# Mutations in a helical minibinder against survivin

The surface of survivin covered by this binder ran along the target's long C-terminal helix, where hydrophobic side chains lay among arginines, lysines and glutamates. The binder was a 93-residue protein of three helices. All structures and binding outcomes described here were computed, not measured.

Target sequence: MSNNLMSDYYMHLLQYRLESFKVWPFDDDWKCTPQRLAEAGFYHCPTDQEPDAVCCFMCFKELDGWEPTDDPWEEHVKHSPNCPFLKINKPIEELTVEQFIKLEIKRQKNKMQKILDSRRKEFEHHGHAVREEMQRLV

Starting binder sequence: GLKRRVRRQIRRLKRAVRREMRLFDEDSPEYRSAKGNLEFLDEALEKLLASDDEEKLEEMLEFLEEHVEIYVEELRELGRFYRRANRELGRRR

The predicted pose of the binder on its target:
């Protein structure tokens, strides 16, 4: 749980995002290459059910179900238009210290919100299962 | 007996639901869902106390004894996390 979110710390850096694509399932002739996905802010976060799942290091939006013509940047804009990463006009490495700190504050806010949403959903799912079983037993 | 033990587990669950549902606004879907769960628990207890089906009561008790502690602890963890998150997010305007 917490380890997954701690392990994403290095994903500010393009090279680390690129290195996450160890088992990318599609050929280089698709628009969504690991290089282009990484440039769009994504790292590879696959599951057995979703081998092409990617996650943005900044807004934590998760995308899967990629198709040959999908452009990673365009899909990022489409599904998370307010992501702070999409609003910077230069590489993260070229930000001033002040700019980087402001971006990191936004990233930490987004990370906390995703953790909160995930915990709430897990609790709701378990509660629903408990209620269903009690209904069956009544 | 079985009915007393079932009642104790359901009351414990209700206390946990009441304690933590205040994490949500009274007009939120989450609050309404928790309130509905309290009403469900009241109805379920009424039916179980009226039941003559000892096998059903035993099965319900076994289920509650296995799951109520887990649910209560998960709810406490969610509440602690919510309160911490509200402090952290509210400070970063």
């Amino acid at each position: 749980m917490s380890n997954n979110l701690m392990s994403d710390y290095y994903m500010h850096l393009l090279q680390y995002r690129l290195e996450s694509f160890k088992v990318w399932p599609f050929d280089d002739d698709w628009k969504c290459t690991p290089q282009r996905l990484a440039e769009a802010g994504f790292y590879h976060c696959p599951t057995d059910q979703e081998p092409d799942a990617v996650c943005c290091f900044m807004c934590f939006k998760e995308l899967d179900g990629w198709e040959p013509t999908d452009d990673p940047w365009e899909e990022h804009v489409k599904h998370s238009p307010n992501c702070p990463f999409l609003k910077i006009n230069k590489p993260i490495e070229e930000l001033t210290v002040e700019q980087f700190i402001k971006l990191e504050i936004k990233r930490q806010k987004n990370k906390m919100q995703k953790i909160l949403d995930s915990r709430r959903k897990e609790f709701e799912h378990h509660g629903h299962a408990v209620r269903e079983e009690m209904q069956r037993l009544v | 007996g079985l009915k007393r033990r079932v009642r104790r587990q359901i009351r414990r669950l209700k206390r946990a639901v009441r304690r933590e549902m205040r994490l949500f606004d009274e007009d939120s879907p989450e609050y309404r869902s928790a309130k509905g769960n309290l009403e469900f628990l009241d109805e379920a207890l009424e039916k179980l106390l009226a039941s003559d089906d000892e096998e059903k009561l035993e099965e319900m008790l076994e289920f509650l004894e296995e799951h109520v502690e887990i649910y209560v602890e998960e709810l406490r963890e969610l509440g602690r996390f919510y309160r911490r998150a509200n402090r952290e997010l509210g400070r970063r305007r």

Each variant was made from, and compared with, the best design at that point, called the parent. In what follows, residues numbered above 100 belong to the target and all others to the binder.

## p.Glu30Pro

Glu30, in the binder's second helix, formed a salt bridge with target Arg120 and lay near the like charge of Glu124. Under p.Glu30Pro, predicted affinity for the target went down, and the parent was kept. The complex could not be modelled reliably. Proline lacks a backbone amide hydrogen and may have distorted the helix, outweighing any relief of charge repulsion.

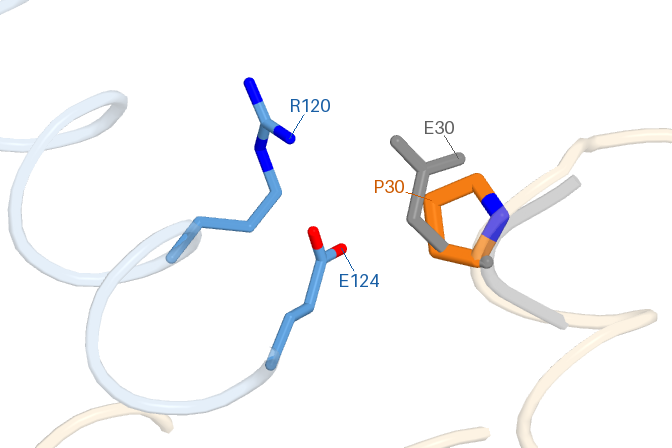
The p.Glu30Pro variant laid onto the parent's pose, with the old side chain in gray, the new one in orange, and target Arg120 and Glu124 in blue. Each close-up shows one of several predicted models, with close polar atoms joined by dashes; the text follows the consensus of the predictions, so the two can differ.

## p.Glu74His

Glu74, in the third helix, rested against target His126 and formed a hydrogen bond with it. In the prediction, the p.Glu74His mutant looked like a step backward, and it was set aside. Its placement on the target was uncertain, but a short, rigid imidazole may have fitted beside His126 less easily than a flexible chain.

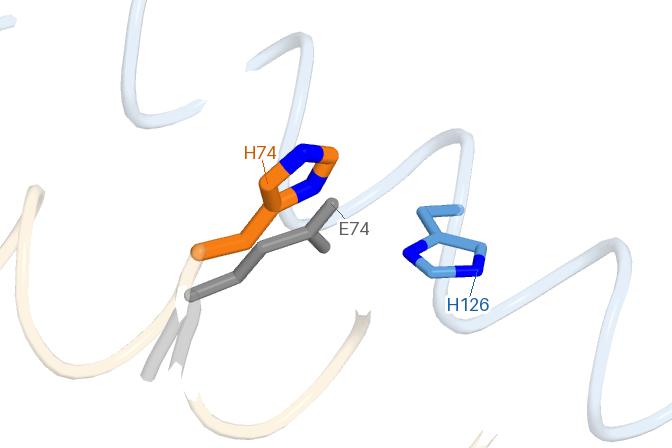
The p.Glu74His mutation beside target His126.

## p.Tyr71Phe

Tyr71, a turn earlier in the third helix, lay against target Phe123 and Gly127. With p.Tyr71Phe, the binder was predicted to grip the target less well, so tyrosine stayed. No dependable binding geometry emerged. Because the mutation removed only a hydroxyl, that group presumably contributed something, although the parent's contacts did not show what.

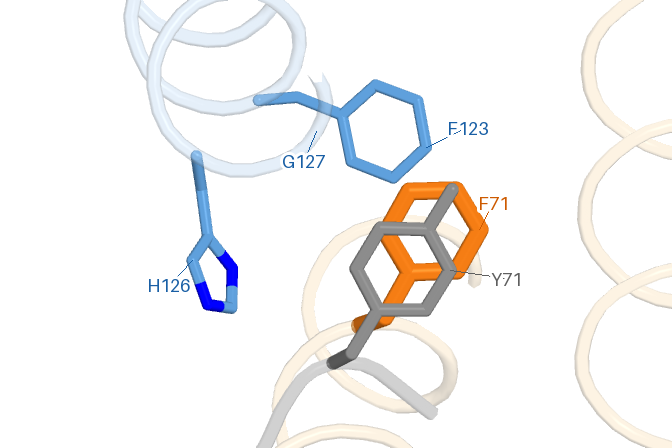
The p.Tyr71Phe mutation with target Phe123, His126 and Gly127.

## p.Glu74Lys

This mutation reversed the charge of Glu74, the hydrogen-bond partner of target His126. The change was a predicted gain for binding, and the variant became the parent. Lys74 lacked the hydrogen bond but touched both Phe123 and His126, while binder Phe81 lost contact with Met112 and Leu116. Lysine's long, flexible methylene chain probably lay along the two target rings in a way that glutamate and histidine could not.

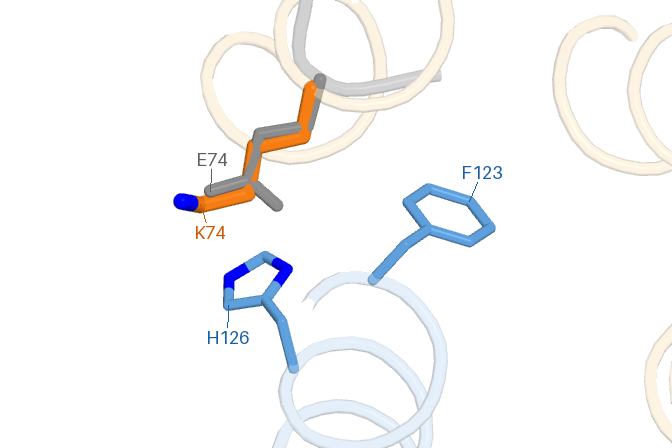
The p.Glu74Lys mutation beside target Phe123 and His126.

## p.Asn37Asp

Asn37, in the second helix, was hydrogen-bonded to target Arg131. The computed verdict on p.Asn37Asp was that it strongly destabilized binding, and it was not carried forward. Aspartate might have been expected to pair with arginine, but no reliable complex was obtained. Possibly the charge was costly to desolvate, or the amide was needed as a hydrogen-bond donor.

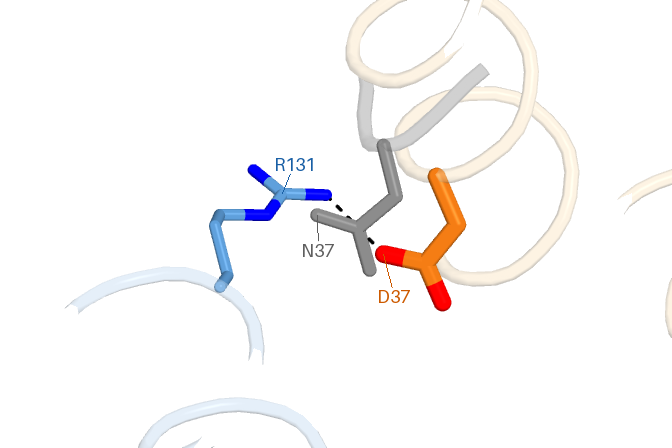
The p.Asn37Asp mutation near target Arg131.

## p.Leu75Phe

Leu75, in the third helix, sat against the ring of target Phe123. Computationally, the binder carrying p.Leu75Phe bound far less favorably than the parent, which was retained. The new contacts could not be assigned. A larger, flatter side chain may have crowded the space around Phe123, which binder residues 71, 74 and 78 also occupied.

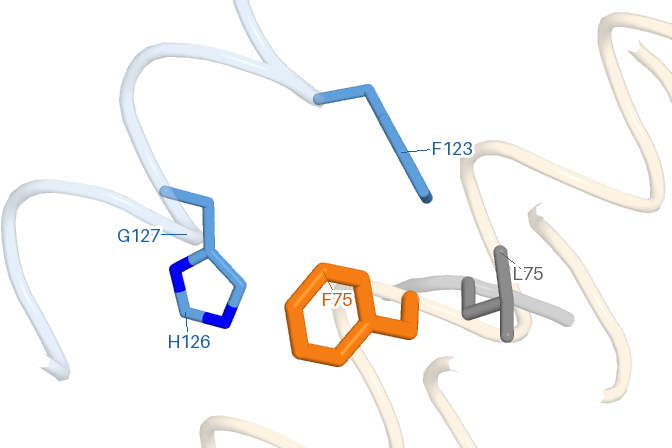
The p.Leu75Phe mutation with target Phe123, His126 and Gly127.

## p.Lys74Tyr

The parent's Lys74 lay across target Phe123 and His126. Under p.Lys74Tyr, predicted affinity fell sharply, and lysine was kept. The variant had no well-defined position on the target. Taken with the histidine result, this suggested that position 74 accommodated a slender chain better than a ring, despite its aromatic neighbors.

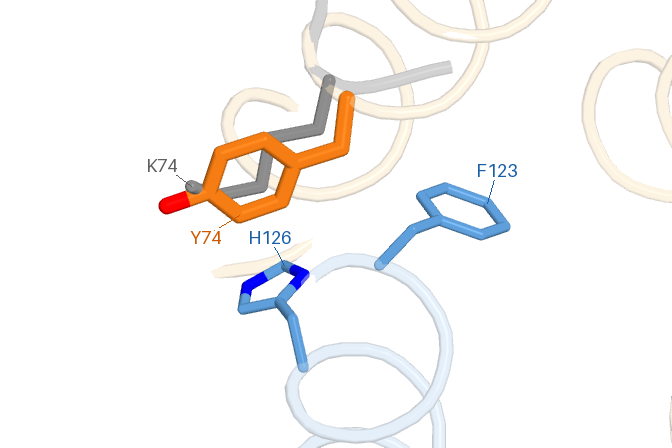
The p.Lys74Tyr variant laid onto the parent's pose, with target Phe123 and His126.

## p.Tyr82Gln

Tyr82, farther along the third helix, contacted target Leu116. The p.Tyr82Gln mutant looked like an improvement in modelled binding and became the parent. Gln82 kept the Leu116 contact and added a hydrogen bond to Arg120. Elsewhere, binder Phe81 regained Met112 and Leu116, and Leu89 reached Gln113, while Glu30 lost its packing and salt bridge with Arg120. Glutamine probably suited this mixed surface by offering methylenes to the leucine and an amide oxygen to the arginine.

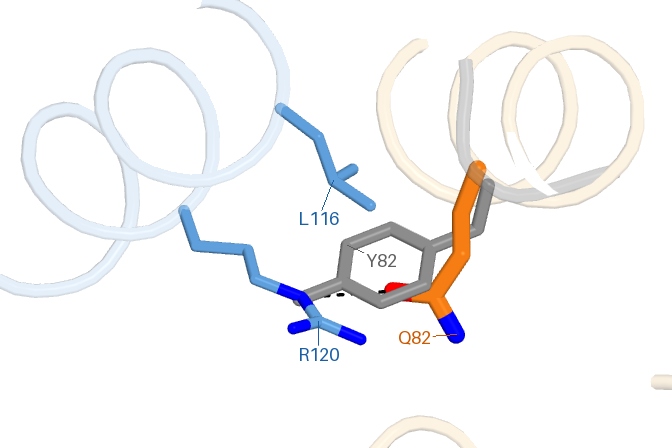
The p.Tyr82Gln mutation with target Leu116 and Arg120.

## p.Glu88Gln

Glu88, near the end of the third helix, only grazed target Lys109 and Met112. With p.Glu88Gln, the binder was predicted to grip the target about as well as before, and the parent stood. Gln88 made the same marginal contacts, which suggested that the negative charge mattered little here.

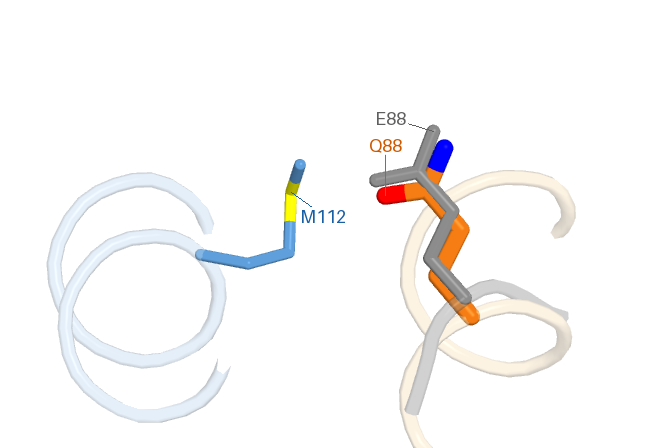
The p.Glu88Gln mutation near target Met112.

## p.Leu23Trp/p.Phe40Tyr

Leu23, in the first helix, scarcely reached target Arg120, whereas Phe40, in the second, nestled against Arg131, Met134 and Gln135. Together, p.Leu23Trp/p.Phe40Tyr amounted to a large predicted loss for binding, and neither mutation was kept. The modelled arrangement was unreliable. The bulk of tryptophan or a hydroxyl buried near Met134 could have been responsible, but the two effects could not be separated.

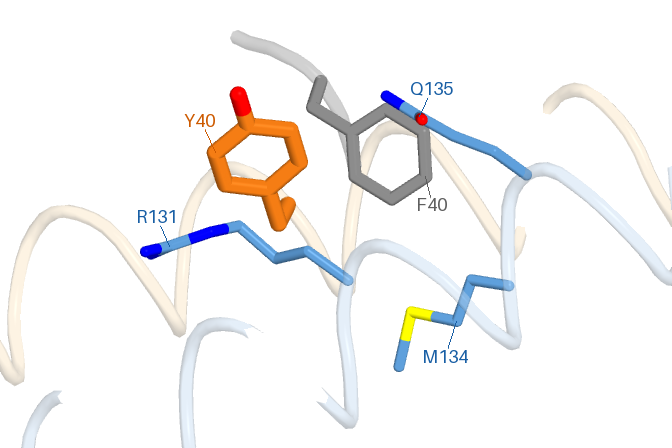
The p.Phe40Tyr mutation with target Arg131, Met134 and Gln135.

## p.Leu64Tyr

Leu64, in the third helix, was one of several hydrophobic binder residues surrounding target Met134. The prediction judged p.Leu64Tyr strongly destabilizing for binding, so leucine remained. No trustworthy view of the new contacts was available. A longer side chain with a polar tip probably fitted poorly in this cluster, where all three binder helices met.

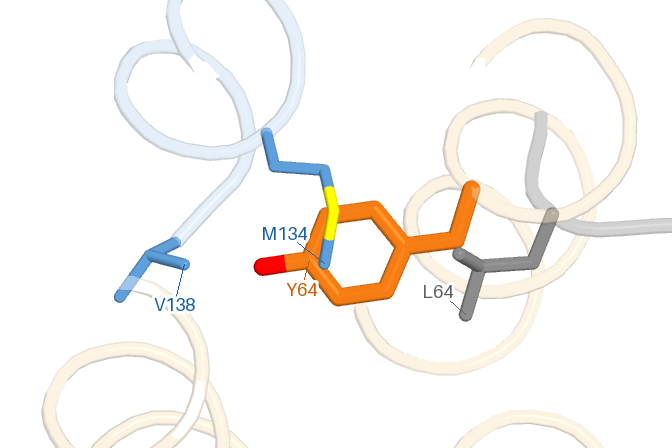
The p.Leu64Tyr variant laid onto the parent's pose, with target Met134 and Val138.

## p.Tyr71Leu

In this parent, Tyr71 leaned on target Phe123. Computationally, the binder carrying p.Tyr71Leu bound much less favorably than the parent and was discarded. It could not be placed on the target with confidence. Leucine lacked both the ring and the hydroxyl, so this result and that for phenylalanine suggested that both features of tyrosine were useful.

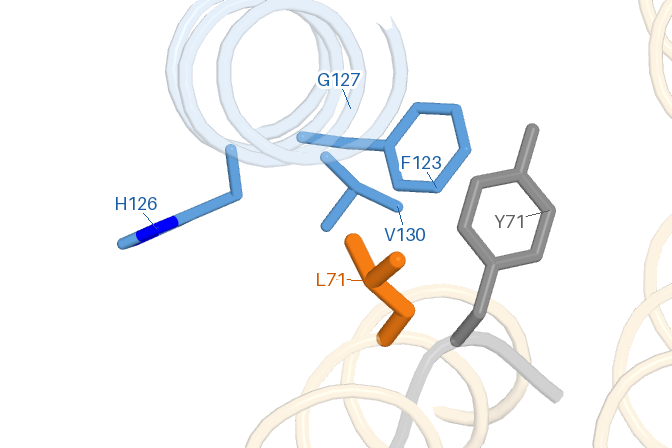
The p.Tyr71Leu mutation with target Phe123, His126, Gly127 and Val130.

## p.Leu48Met/p.Glu88Phe

These mutations lay at opposite ends of the interface. Leu48, in the second helix, touched the target's terminal Val138, and Glu88 brushed Lys109 and Met112. Under p.Leu48Met/p.Glu88Phe, predicted affinity went up, and both mutations passed into the parent. Met48 preserved the Val138 contact, while Phe88 settled against Gln108, Lys109 and Met112. The ring plausibly covered nonpolar surface that glutamate and glutamine had left open, but neither mutation was tested alone, so the gain could be assigned only to the pair.

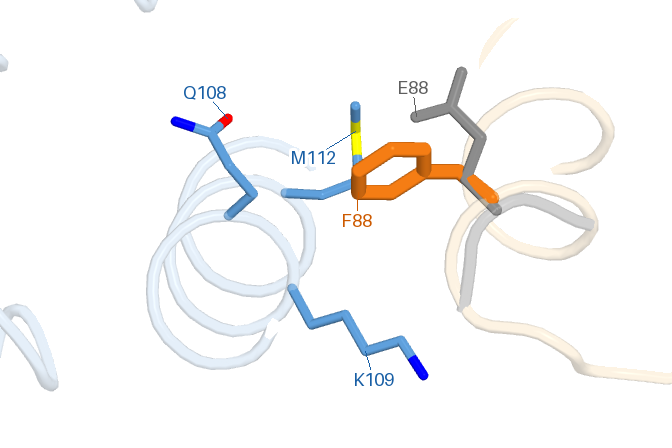
The p.Glu88Phe mutation with target Gln108, Lys109 and Met112.

## p.Leu75Asp

Leu75 still provided a hydrophobic contact with target Phe123. In the model, the p.Leu75Asp mutant looked like a setback for binding, and it was not adopted. Asp75 remained against Phe123, but other contacts shifted. Binder Leu13 reached Met134, Tyr71 reached Gly127, and Glu20 formed a salt bridge with Arg120, while Ala85 left Leu116 and Leu89 left Gln113. Placing a carboxylate against a nonpolar ring probably cost more than the added contacts returned.

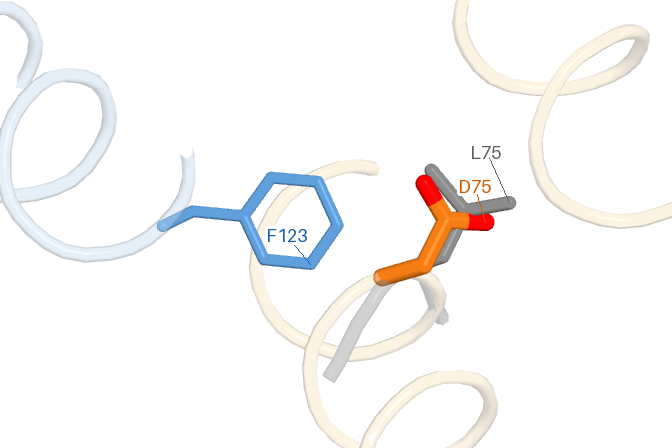
The p.Leu75Asp mutation beside target Phe123.

## p.Lys56Asn/p.Leu89Val

Lys56, early in the third helix, contacted target Val138, and Leu89, at the far end, touched Lys109, Met112 and Gln113. With p.Lys56Asn/p.Leu89Val, the binder was expected to hold the target less firmly, and the parent was retained. Asn56 traded the Val138 contact for a hydrogen bond to the backbone of Leu137, and Val89 no longer reached Gln113. Reduced packing by either shorter side chain, or the lower helix propensity of both, could have explained the loss.

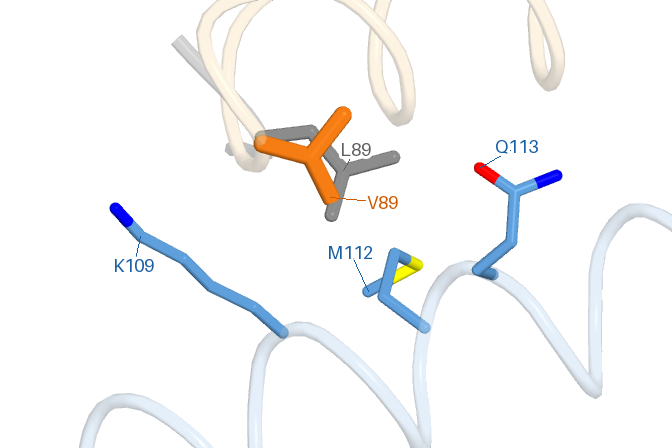
The p.Leu89Val mutation with target Lys109, Met112 and Gln113.

## p.Leu78Trp

Leu78, in the third helix, fitted among target Arg119, Arg120 and Phe123. The p.Leu78Trp mutation was a large loss for computed binding and was rejected. Trp78 touched the arginines but not Phe123. The hydrogen bond from Gln82 to Arg120 and the contact between Leu89 and Gln113 also disappeared, although Glu30 recovered its salt bridge with Arg120. The indole was probably too large for the site and disturbed its neighbors.

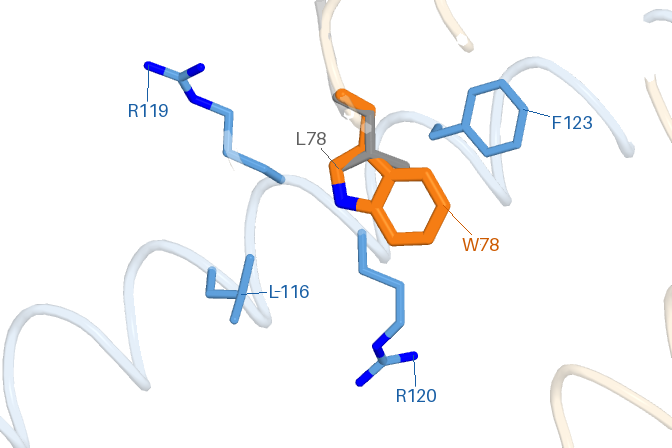
The p.Leu78Trp mutation with target Leu116, Arg119, Arg120 and Phe123.

## p.Tyr71Trp

Tyr71 now lay against target Phe123 and His126. The predicted effect of p.Tyr71Trp was to destabilize binding, and the parent was kept. Trp71 touched Phe123, Gly127 and Val130 but left His126, and binder Ile10 lost contact with Met134. The larger ring may have shifted the helices. Since phenylalanine and leucine had also fared worse, the site appeared to prefer tyrosine's particular shape and polar tip.

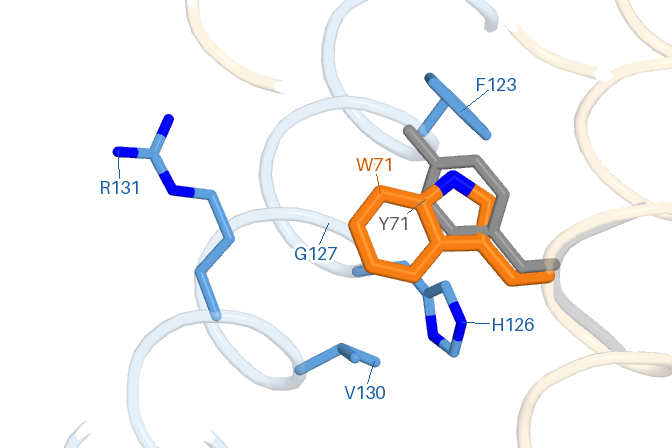
The p.Tyr71Trp mutation with target Phe123, His126, Gly127, Val130 and Arg131.

## p.Leu48Met/p.Glu74Lys/p.Tyr82Gln/p.Glu88Phe

The best design carried these four mutations. Its predicted binding was far better than that of the starting design, and its interface was modelled with confidence.

Final binder sequence: GLKRRVRRQIRRLKRAVRREMRLFDEDSPEYRSAKGNLEFLDEALEKMLASDDEEKLEEMLEFLEEHVEIYVEKLRELGRFQRRANRFLGRRR

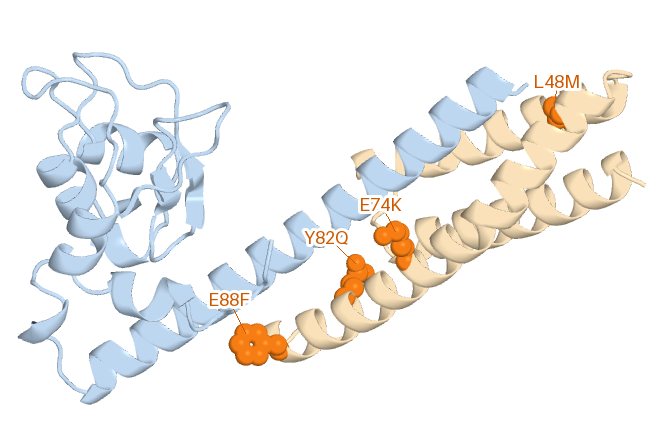
The whole final complex, with survivin in pale blue, the binder in pale orange, and the side chains that differ from the start as orange spheres.

The predictions favored a binder that covered three patches along the survivin helix. Near the target's C terminus, binder Ile10, Phe40, Leu41, Met60, Phe63 and Leu64 enclosed Met134 in hydrophobic side chains, and Met48 met Val138. Beside this cluster, neutral Asn37 was preferred to aspartate as the partner of Arg131.

In the middle, around target Phe123 and His126, the preferred residues were tyrosine at 71, a long and flexible lysine at 74, and leucines at 75 and 78. At the other end, binder Phe81, Ala85, Phe88 and Leu89 supplied nonpolar cover for Met112 and its neighbors, while Gln82 combined packing against Leu116 with a hydrogen bond to Arg120.

The predictions disfavored proline at 30, rings at 74, a negative charge at 75, and aromatic replacements for the leucines at 64, 75 and 78. On the whole, they favored preserving the close fit around Phe123 and Met134 while adding contacts along the edges of the interface.